# Shaping a minibinder against a DUF7742 protein

The target was a DUF7742 domain-containing protein from Paracoccaceae, and the sequence used may represent a single domain.

Target: MREITQGDIRAAARVMLAHPQDQWQGVMQQMLYQAHCADCCRKALGVVHPRLGNGTLMSVALARQPVSEPLPSDQDYLVAIQAVIAAVLDWRAGRQR

The binder began as a helical miniprotein of 70 residues.

Starting design: QRLPRRRLRRLFREAPREFRRALRREARRRGDDSPFVQAVLSMSDEAFERFAAEHGDYAFEALYERFFAA

Predicted starting complex, target first:
């Protein structure tokens, strides 16, 4: 999977906000997995995946109908951002094992 | 009728050339000639086997999502 930046985290958080919180862990794991799948295809085939995107978390997130970006101080948005960061860190730790 | 996802994954792991023939049949059935599909179907058998072996389930997920998923 390509490097994850602040824009990727915000896009993923906006997807979380379209889902009940009890689904967030599963949705995040699927998005991270699919971003990695798309990255493998781009490196091997030289083409962007038509559904999964260009190998970034943002590409996967934007295809999943994220909500409009809330105000930065919105508490639900801050909670979603925290959940995304935790999932990203877990993904990175799992891959380094 | 199409095989379920788990059987398609097993076919991919055990017989990648047969799996790619199933990809070609499905793309033909759907009329899918997109650049991604053409890139996958234009690989040599050897290149496809190497792609499948190198990327495993990540390759399967990407192929399934384009060729079989609605």
């Amino acid at each position: 999977m390509r490097e994850i930046t602040q824009g990727d985290i915000r896009a993923a958080a906006r997807v979380m906000l379209a889902h009940p919180q009890d689904q967030w862990q599963g949705v995040m794991q699927q998005m991270l997995y699919q971003a990695h799948c798309a990255d493998c295809c781009r490196k091997a085939l030289g083409v962007v995946h038509p559904r999964l995107g260009n190998g970034t978390l943002m590409s996967v997130a934007l295809a999943r109908q994220p909500v409009s970006e809330p105000l930065p101080s919105d508490q639900d948005y801050l909670v979603a951002i925290q959940a995304v960061i935790a999932a990203v860190l877990d993904w990175r730790a799992g891959r380094q094992r | 009728q199409r095989l379920p996802r788990r059987r398609l994954r097993r076919l991919f792991r055990e017989a990648p050339r047969e799996f790619r023939r199933a990809l070609r049949r499905e793309a033909r059935r759907r009329g899918d000639d997109s650049p991604f599909v053409q890139a996958v179907l234009s690989m040599s058998d050897e290149a496809f086997e190497r792609f499948a072996a190198e990327h495993g389930d990540y390759a399967f997920e990407a192929l399934y999502e384009r060729f079989f998923a609605a």

The site on the target had two parts: a helical stretch carrying Y33, Q34, H36, C37, C40, C41, A44 and L45, and a loop running from V47 to L52. Every structure and binding outcome here came from computation, with nothing measured in a lab.

Each step made replacements in the parent, meaning the best design up to that point, and was judged against it.

## Where the target's helix meets its loop

Step 1, F36I+D57S, reduced predicted binding. In the parent, binder F36 lay against the target's C41, L45, V47, H49 and P50, while the backbone of binder D57 hydrogen-bonded to target Y33. The variant had no reliable pose. A branched isoleucine may have covered that broad patch less well than a flat ring.

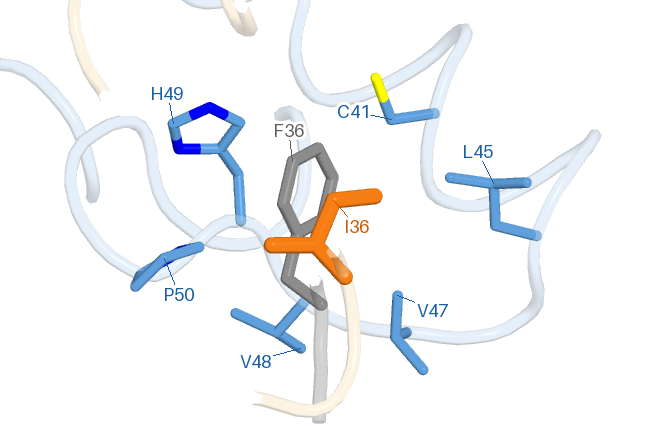
F36I overlaid on the parent's pose near target C41, L45, V47, H49 and P50, with the old side chain gray, the new one orange and target residues blue. In every panel, a dashed line is a polar contact in that particular model; a bond that most other predictions lack is treated as absent in the text.

F36M+D57L, in step 2, was also inferior by the score, and its placement was uncertain. Methionine is greasy but flexible, so it may have been a poor substitute for the rigid ring, though losing the aspartate could also have mattered.

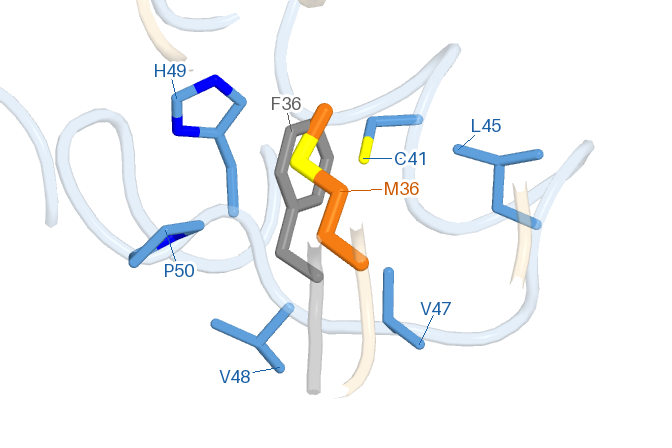
F36M beside target C41, L45, V47, H49 and P50.

Predicted binding fell with F36L+E61K in step 3, again without a dependable pose. Lysine reversed the charge of a binder residue that had rested on target Y33 and C37. These variants together suggested that hydrophobicity alone was insufficient at binder position 36, although none changed it in isolation.

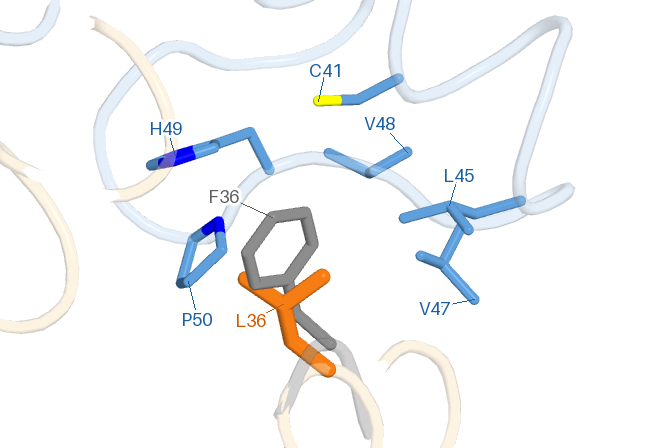
F36L laid onto the parent's pose, near target C41, L45, V47, H49 and P50.

## The edges of the site

Step 4, E65D+A69G, left predicted binding essentially unchanged. The shorter acid gave up target L52 for H49 and R51, forming a salt bridge with the latter. However, A69's faint contact with target R51 disappeared, as did the backbone hydrogen bond from binder A70. Gains and losses may have cancelled, and the parent stayed.

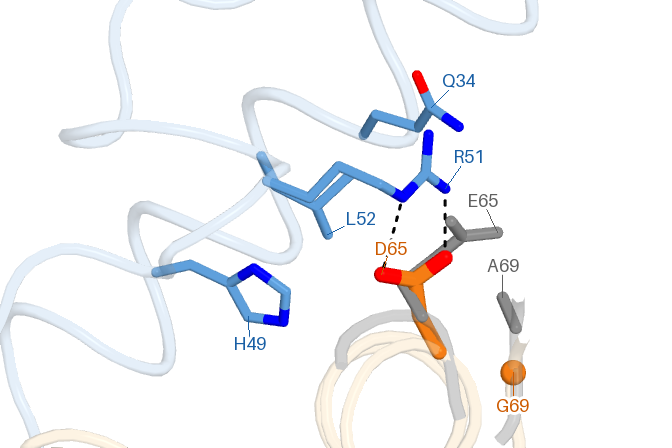
E65D+A69G with target Q34, H49, R51 and L52.

E61R+E65A proved inferior by the score in step 5. The binder's two glutamates had touched target Y33, C37 and L52, and the variant could not be placed with confidence. As with E61K, a positive charge at 61 may have been unwelcome.

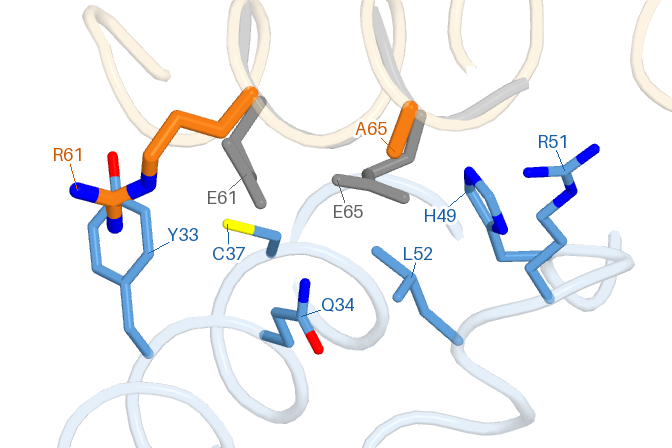
E61R+E65A overlaid on the parent's pose, with target Y33, Q34, C37, H49, R51 and L52.

In step 6, Q38R+A39R improved predicted binding and became the parent. Binder position 38 made no lasting contact before or after. A39 had reached only target V47, whereas R39 lay along both L45 and V47 and hydrogen-bonded to the L45 backbone. Binder F51 also gained L45. Arginine plausibly suited this helix end because it pairs a greasy stem with a tip that donates hydrogen bonds.

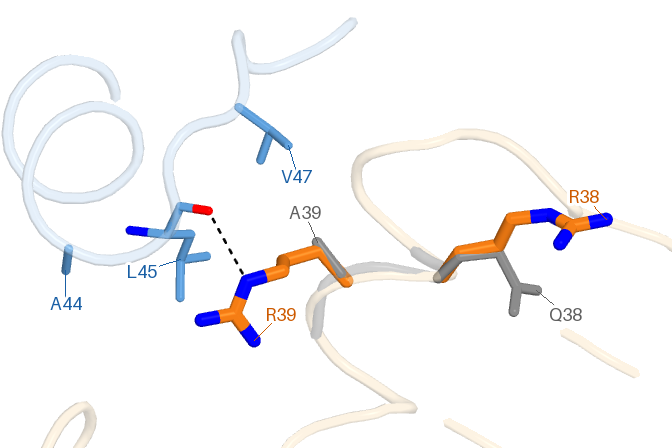
Q38R+A39R near target A44, L45 and V47.

Step 7 tried R39A+Y64F, and predicted binding dropped. Alanine again touched only target V47, and binder F51 lost L45. Binder position 64 stayed off the target in both forms. Since R38 remained, this pointed to R39 as the useful arginine, though an indirect effect of Y64F was possible.

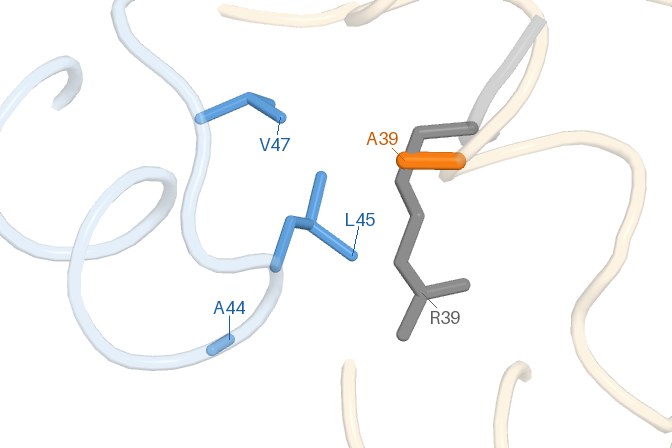
R39A beside target A44, L45 and V47.

E61P+E65D, in step 8, was far inferior by the score and yielded no trustworthy pose. In this parent, binder E61 hydrogen-bonded to target Q34 as well as touching Y33 and C37. E65D had been tolerated in step 4, so proline was the likelier culprit: it cannot make that bond and tends to disrupt a helix from within.

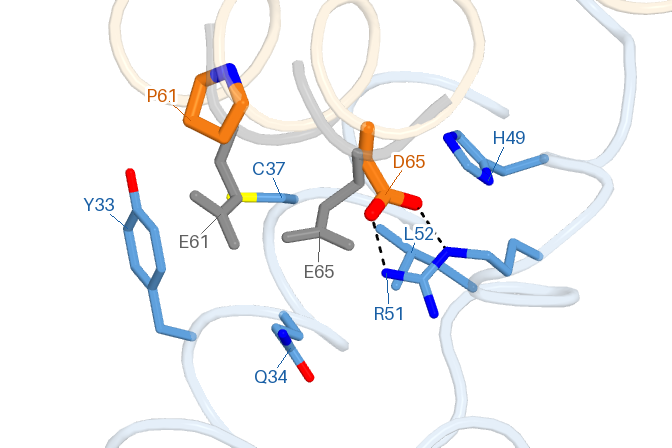
E61P+E65D with target Y33, Q34, C37, H49, R51 and L52.

## The binder's core and contact face

With E18Y+L23I in step 9, predicted binding was reduced. Both positions sat in the binder's second helix, without stable target contacts before or after, and binder H55 even gained target A44. The contacts did not explain the decline, which may have arisen within the binder's fold.

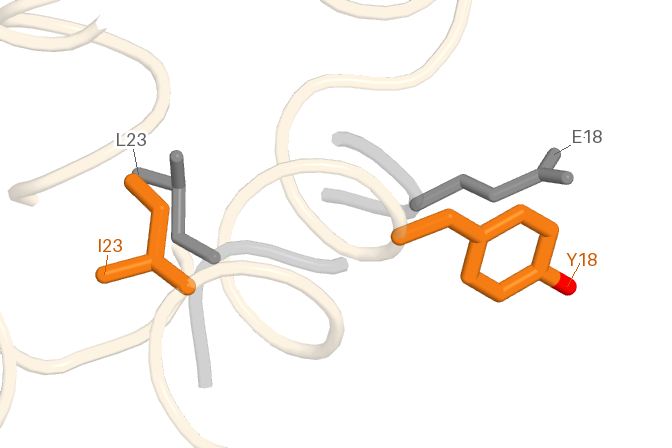
E18Y+L23I, with no target residue near enough to draw.

Step 10, F51Q+Y58E, sharply reduced predicted binding. Binder F51 had covered target A44 and L45, while Y58 had spread over Y33, H36, C37 and C40 and hydrogen-bonded to R95, outside the main site. No convincing pose remained, perhaps because two polar side chains now faced a largely nonpolar surface.

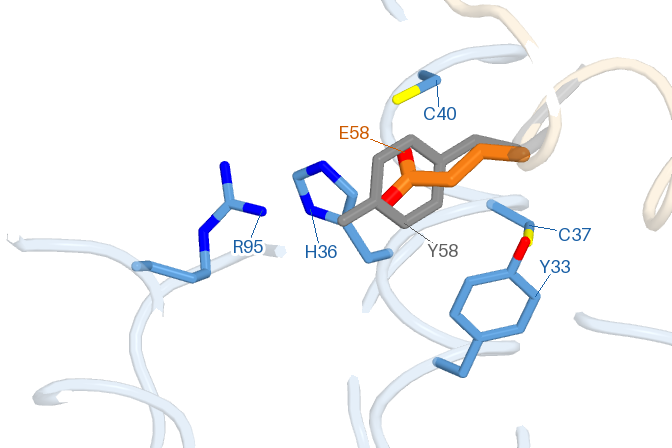
Y58E laid onto the parent's pose, with target Y33, H36, C37, C40 and R95.

E65Q+R66A was far superior by the score in step 11 and was carried forward. Q65 still rested on target L52, and A66 on P50, so the contacts offered no explanation. Neutral side chains might be easier to bury against these nonpolar residues, and removing R66 might have eased repulsion from target R51. Neither replacement was tested alone.

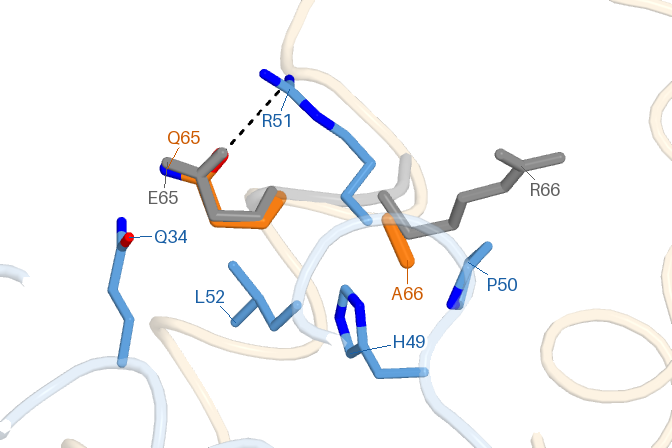
E65Q+R66A with target Q34, H49, P50, R51 and L52.

Predicted binding fell steeply in step 12, with F36T+R39F, and the pose became uncertain. Threonine was probably too small for the patch around target C41, V47 and P50, and phenylalanine could not reproduce R39's hydrogen bond to the target's L45 backbone.

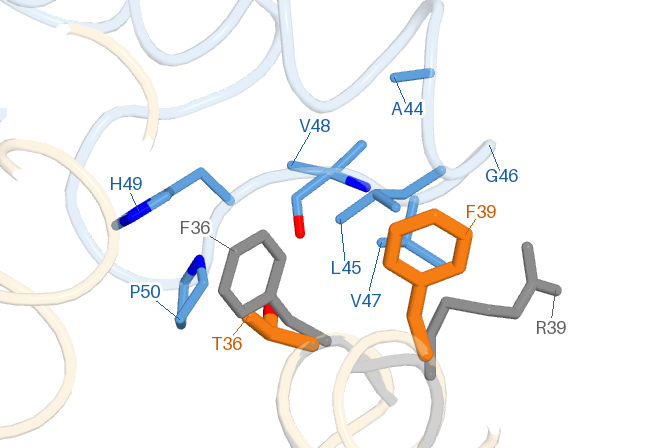
F36T+R39F overlaid on the parent's pose, along target A44 through P50.

## Along the target's helix

Step 13, Y58Q+Q65S, was inferior by the score. Q58 kept target Y33, H36 and C37 and hydrogen-bonded to H36, but lost C40 and R95. S65 retained target L52 and added a backbone hydrogen bond to R51. Elsewhere, target C41 traded binder F36 for F51 and A62, and binder D57 bonded to Y33 through its side chain instead of its backbone. The new polar contacts apparently did not make up for the altered packing.

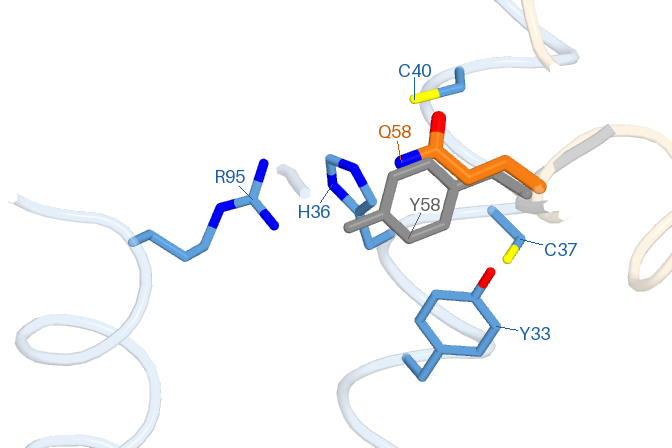
Y58Q with target Y33, H36, C37, C40 and R95.

M43W+F51H reduced predicted binding in step 14. Tryptophan, despite its bulk, touched only target L45, as methionine had. The more polar H51 left target A44 and L45 for C41. Binder A62 gained C37 and C41, but Y58 lost C40. Uncovering hydrophobic surface was a plausible cost.

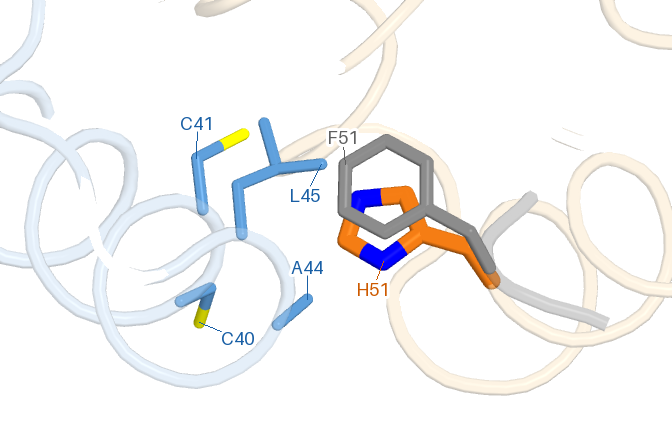
F51H beside target C40, C41, A44 and L45.

Step 15 brought F36Y+F51R and a large reduction in predicted binding. Tyrosine kept all of F36's partners, whereas R51 in the binder held only target L45, losing A44. Binder Y58 again lost C40. A charge against this greasy surface seemed the likelier problem, though burying tyrosine's hydroxyl may have contributed.

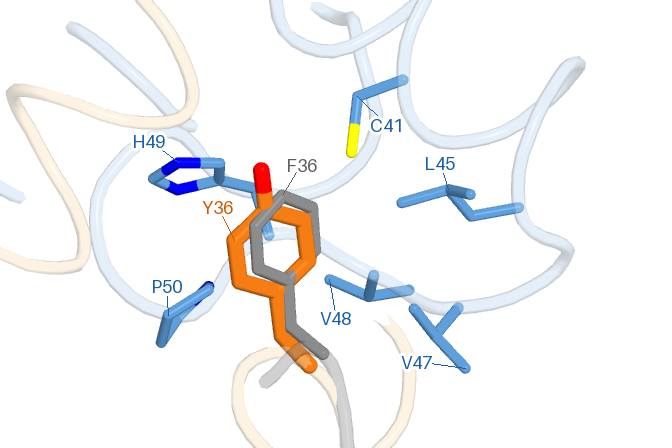
F36Y with target C41, L45, V47, H49 and P50.

R39H+Y58F, in step 16, came out inferior by the score. Both new side chains preserved the old packing, but H39 lacked the hydrogen bond to the target's L45 backbone, and F58 lacked the one to target R95. The first loss echoed step 7, although this pair could not separate the two effects.

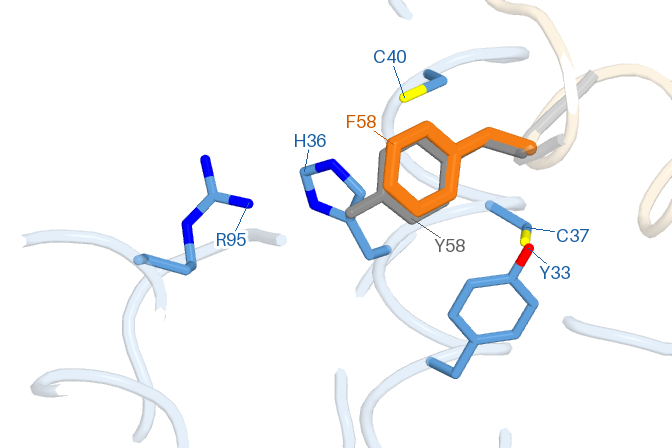
Y58F with target Y33, H36, C37, C40 and R95.

In step 17, H55L+Y58P improved predicted binding and became the parent. L55 kept histidine's contacts with target C40 and A44 and added C41, which binder F51 also gained. P58 held target C37 and C40 while giving up Y33, H36 and R95, and binder D57 switched to a side-chain hydrogen bond with Y33.

Nonpolar cover over the cysteines may have outweighed those losses. Position 58 also lay near the start of the binder's fifth helix, where proline fits more easily than at 61. The credit belonged to the pair, but tyrosine's bond to R95 was evidently dispensable here.

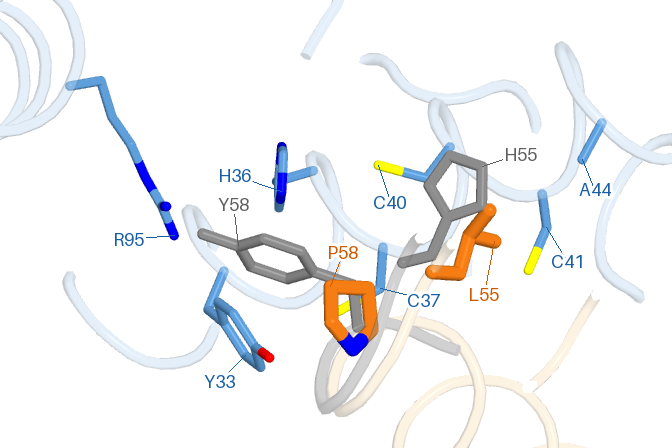
H55L+Y58P with target Y33, H36, C37, C40, C41, A44 and R95.

Step 18, R39W+A69D, greatly reduced predicted binding and left no reliable pose. Tryptophan probably could not match arginine's slender fit over target L45 and V47 or its reach to the backbone. The effect of an acid at binder position 69, which had only grazed target R51, could not be separated out.

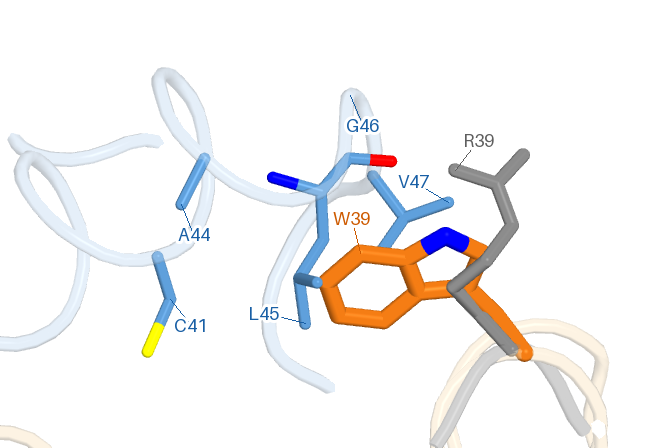
R39W laid onto the parent's pose, near target C41, A44, L45, G46 and V47.

## What this target wants

The best design came from step 17 and carried Q38R+A39R+H55L+Y58P+E65Q+R66A. It was far superior to the start by the score, with a confidently predicted interface.

Final design: QRLPRRRLRRLFREAPREFRRALRREARRRGDDSPFVRRVLSMSDEAFERFAAELGDPAFEALYQAFFAA

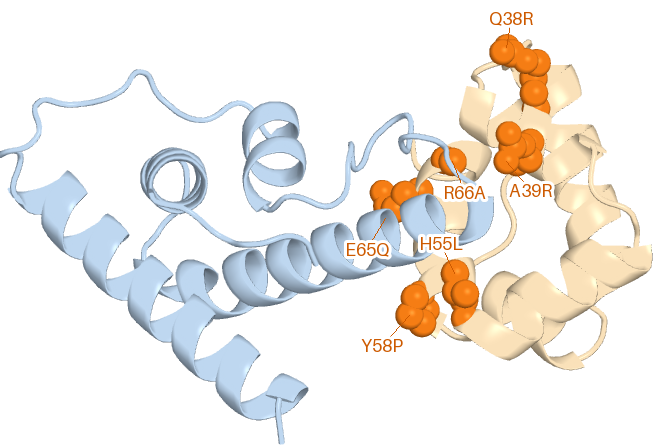
The whole final complex, with the target pale blue, the binder pale orange and side chains that differ from the start as orange spheres.

The predictions favored a nonpolar center. Binder F36 bridged the target's helix and loop, F51 and L55 covered the surface around C41 and A44, M43 met L45, and a compact P58 sat on C37 and C40.

Around that center, they favored particular polar contacts: binder R39 to the target's L45 backbone, D57 to Y33 and E61 to Q34. Facing the target's loop, they preferred the neutral pair Q65 and A66 against L52 and P50, with the backbones of binder A62 and A70 bonding to H49 and R51.

Since replacements came in pairs, the cautions are inferences. The predictions argued against replacing binder F36 or R39, putting polar or charged residues at 51, and placing a positive charge or proline at 61. They also suggested that an extra salt bridge or hydrogen bond was no guarantee of progress, and that positions away from the target were not necessarily free to change.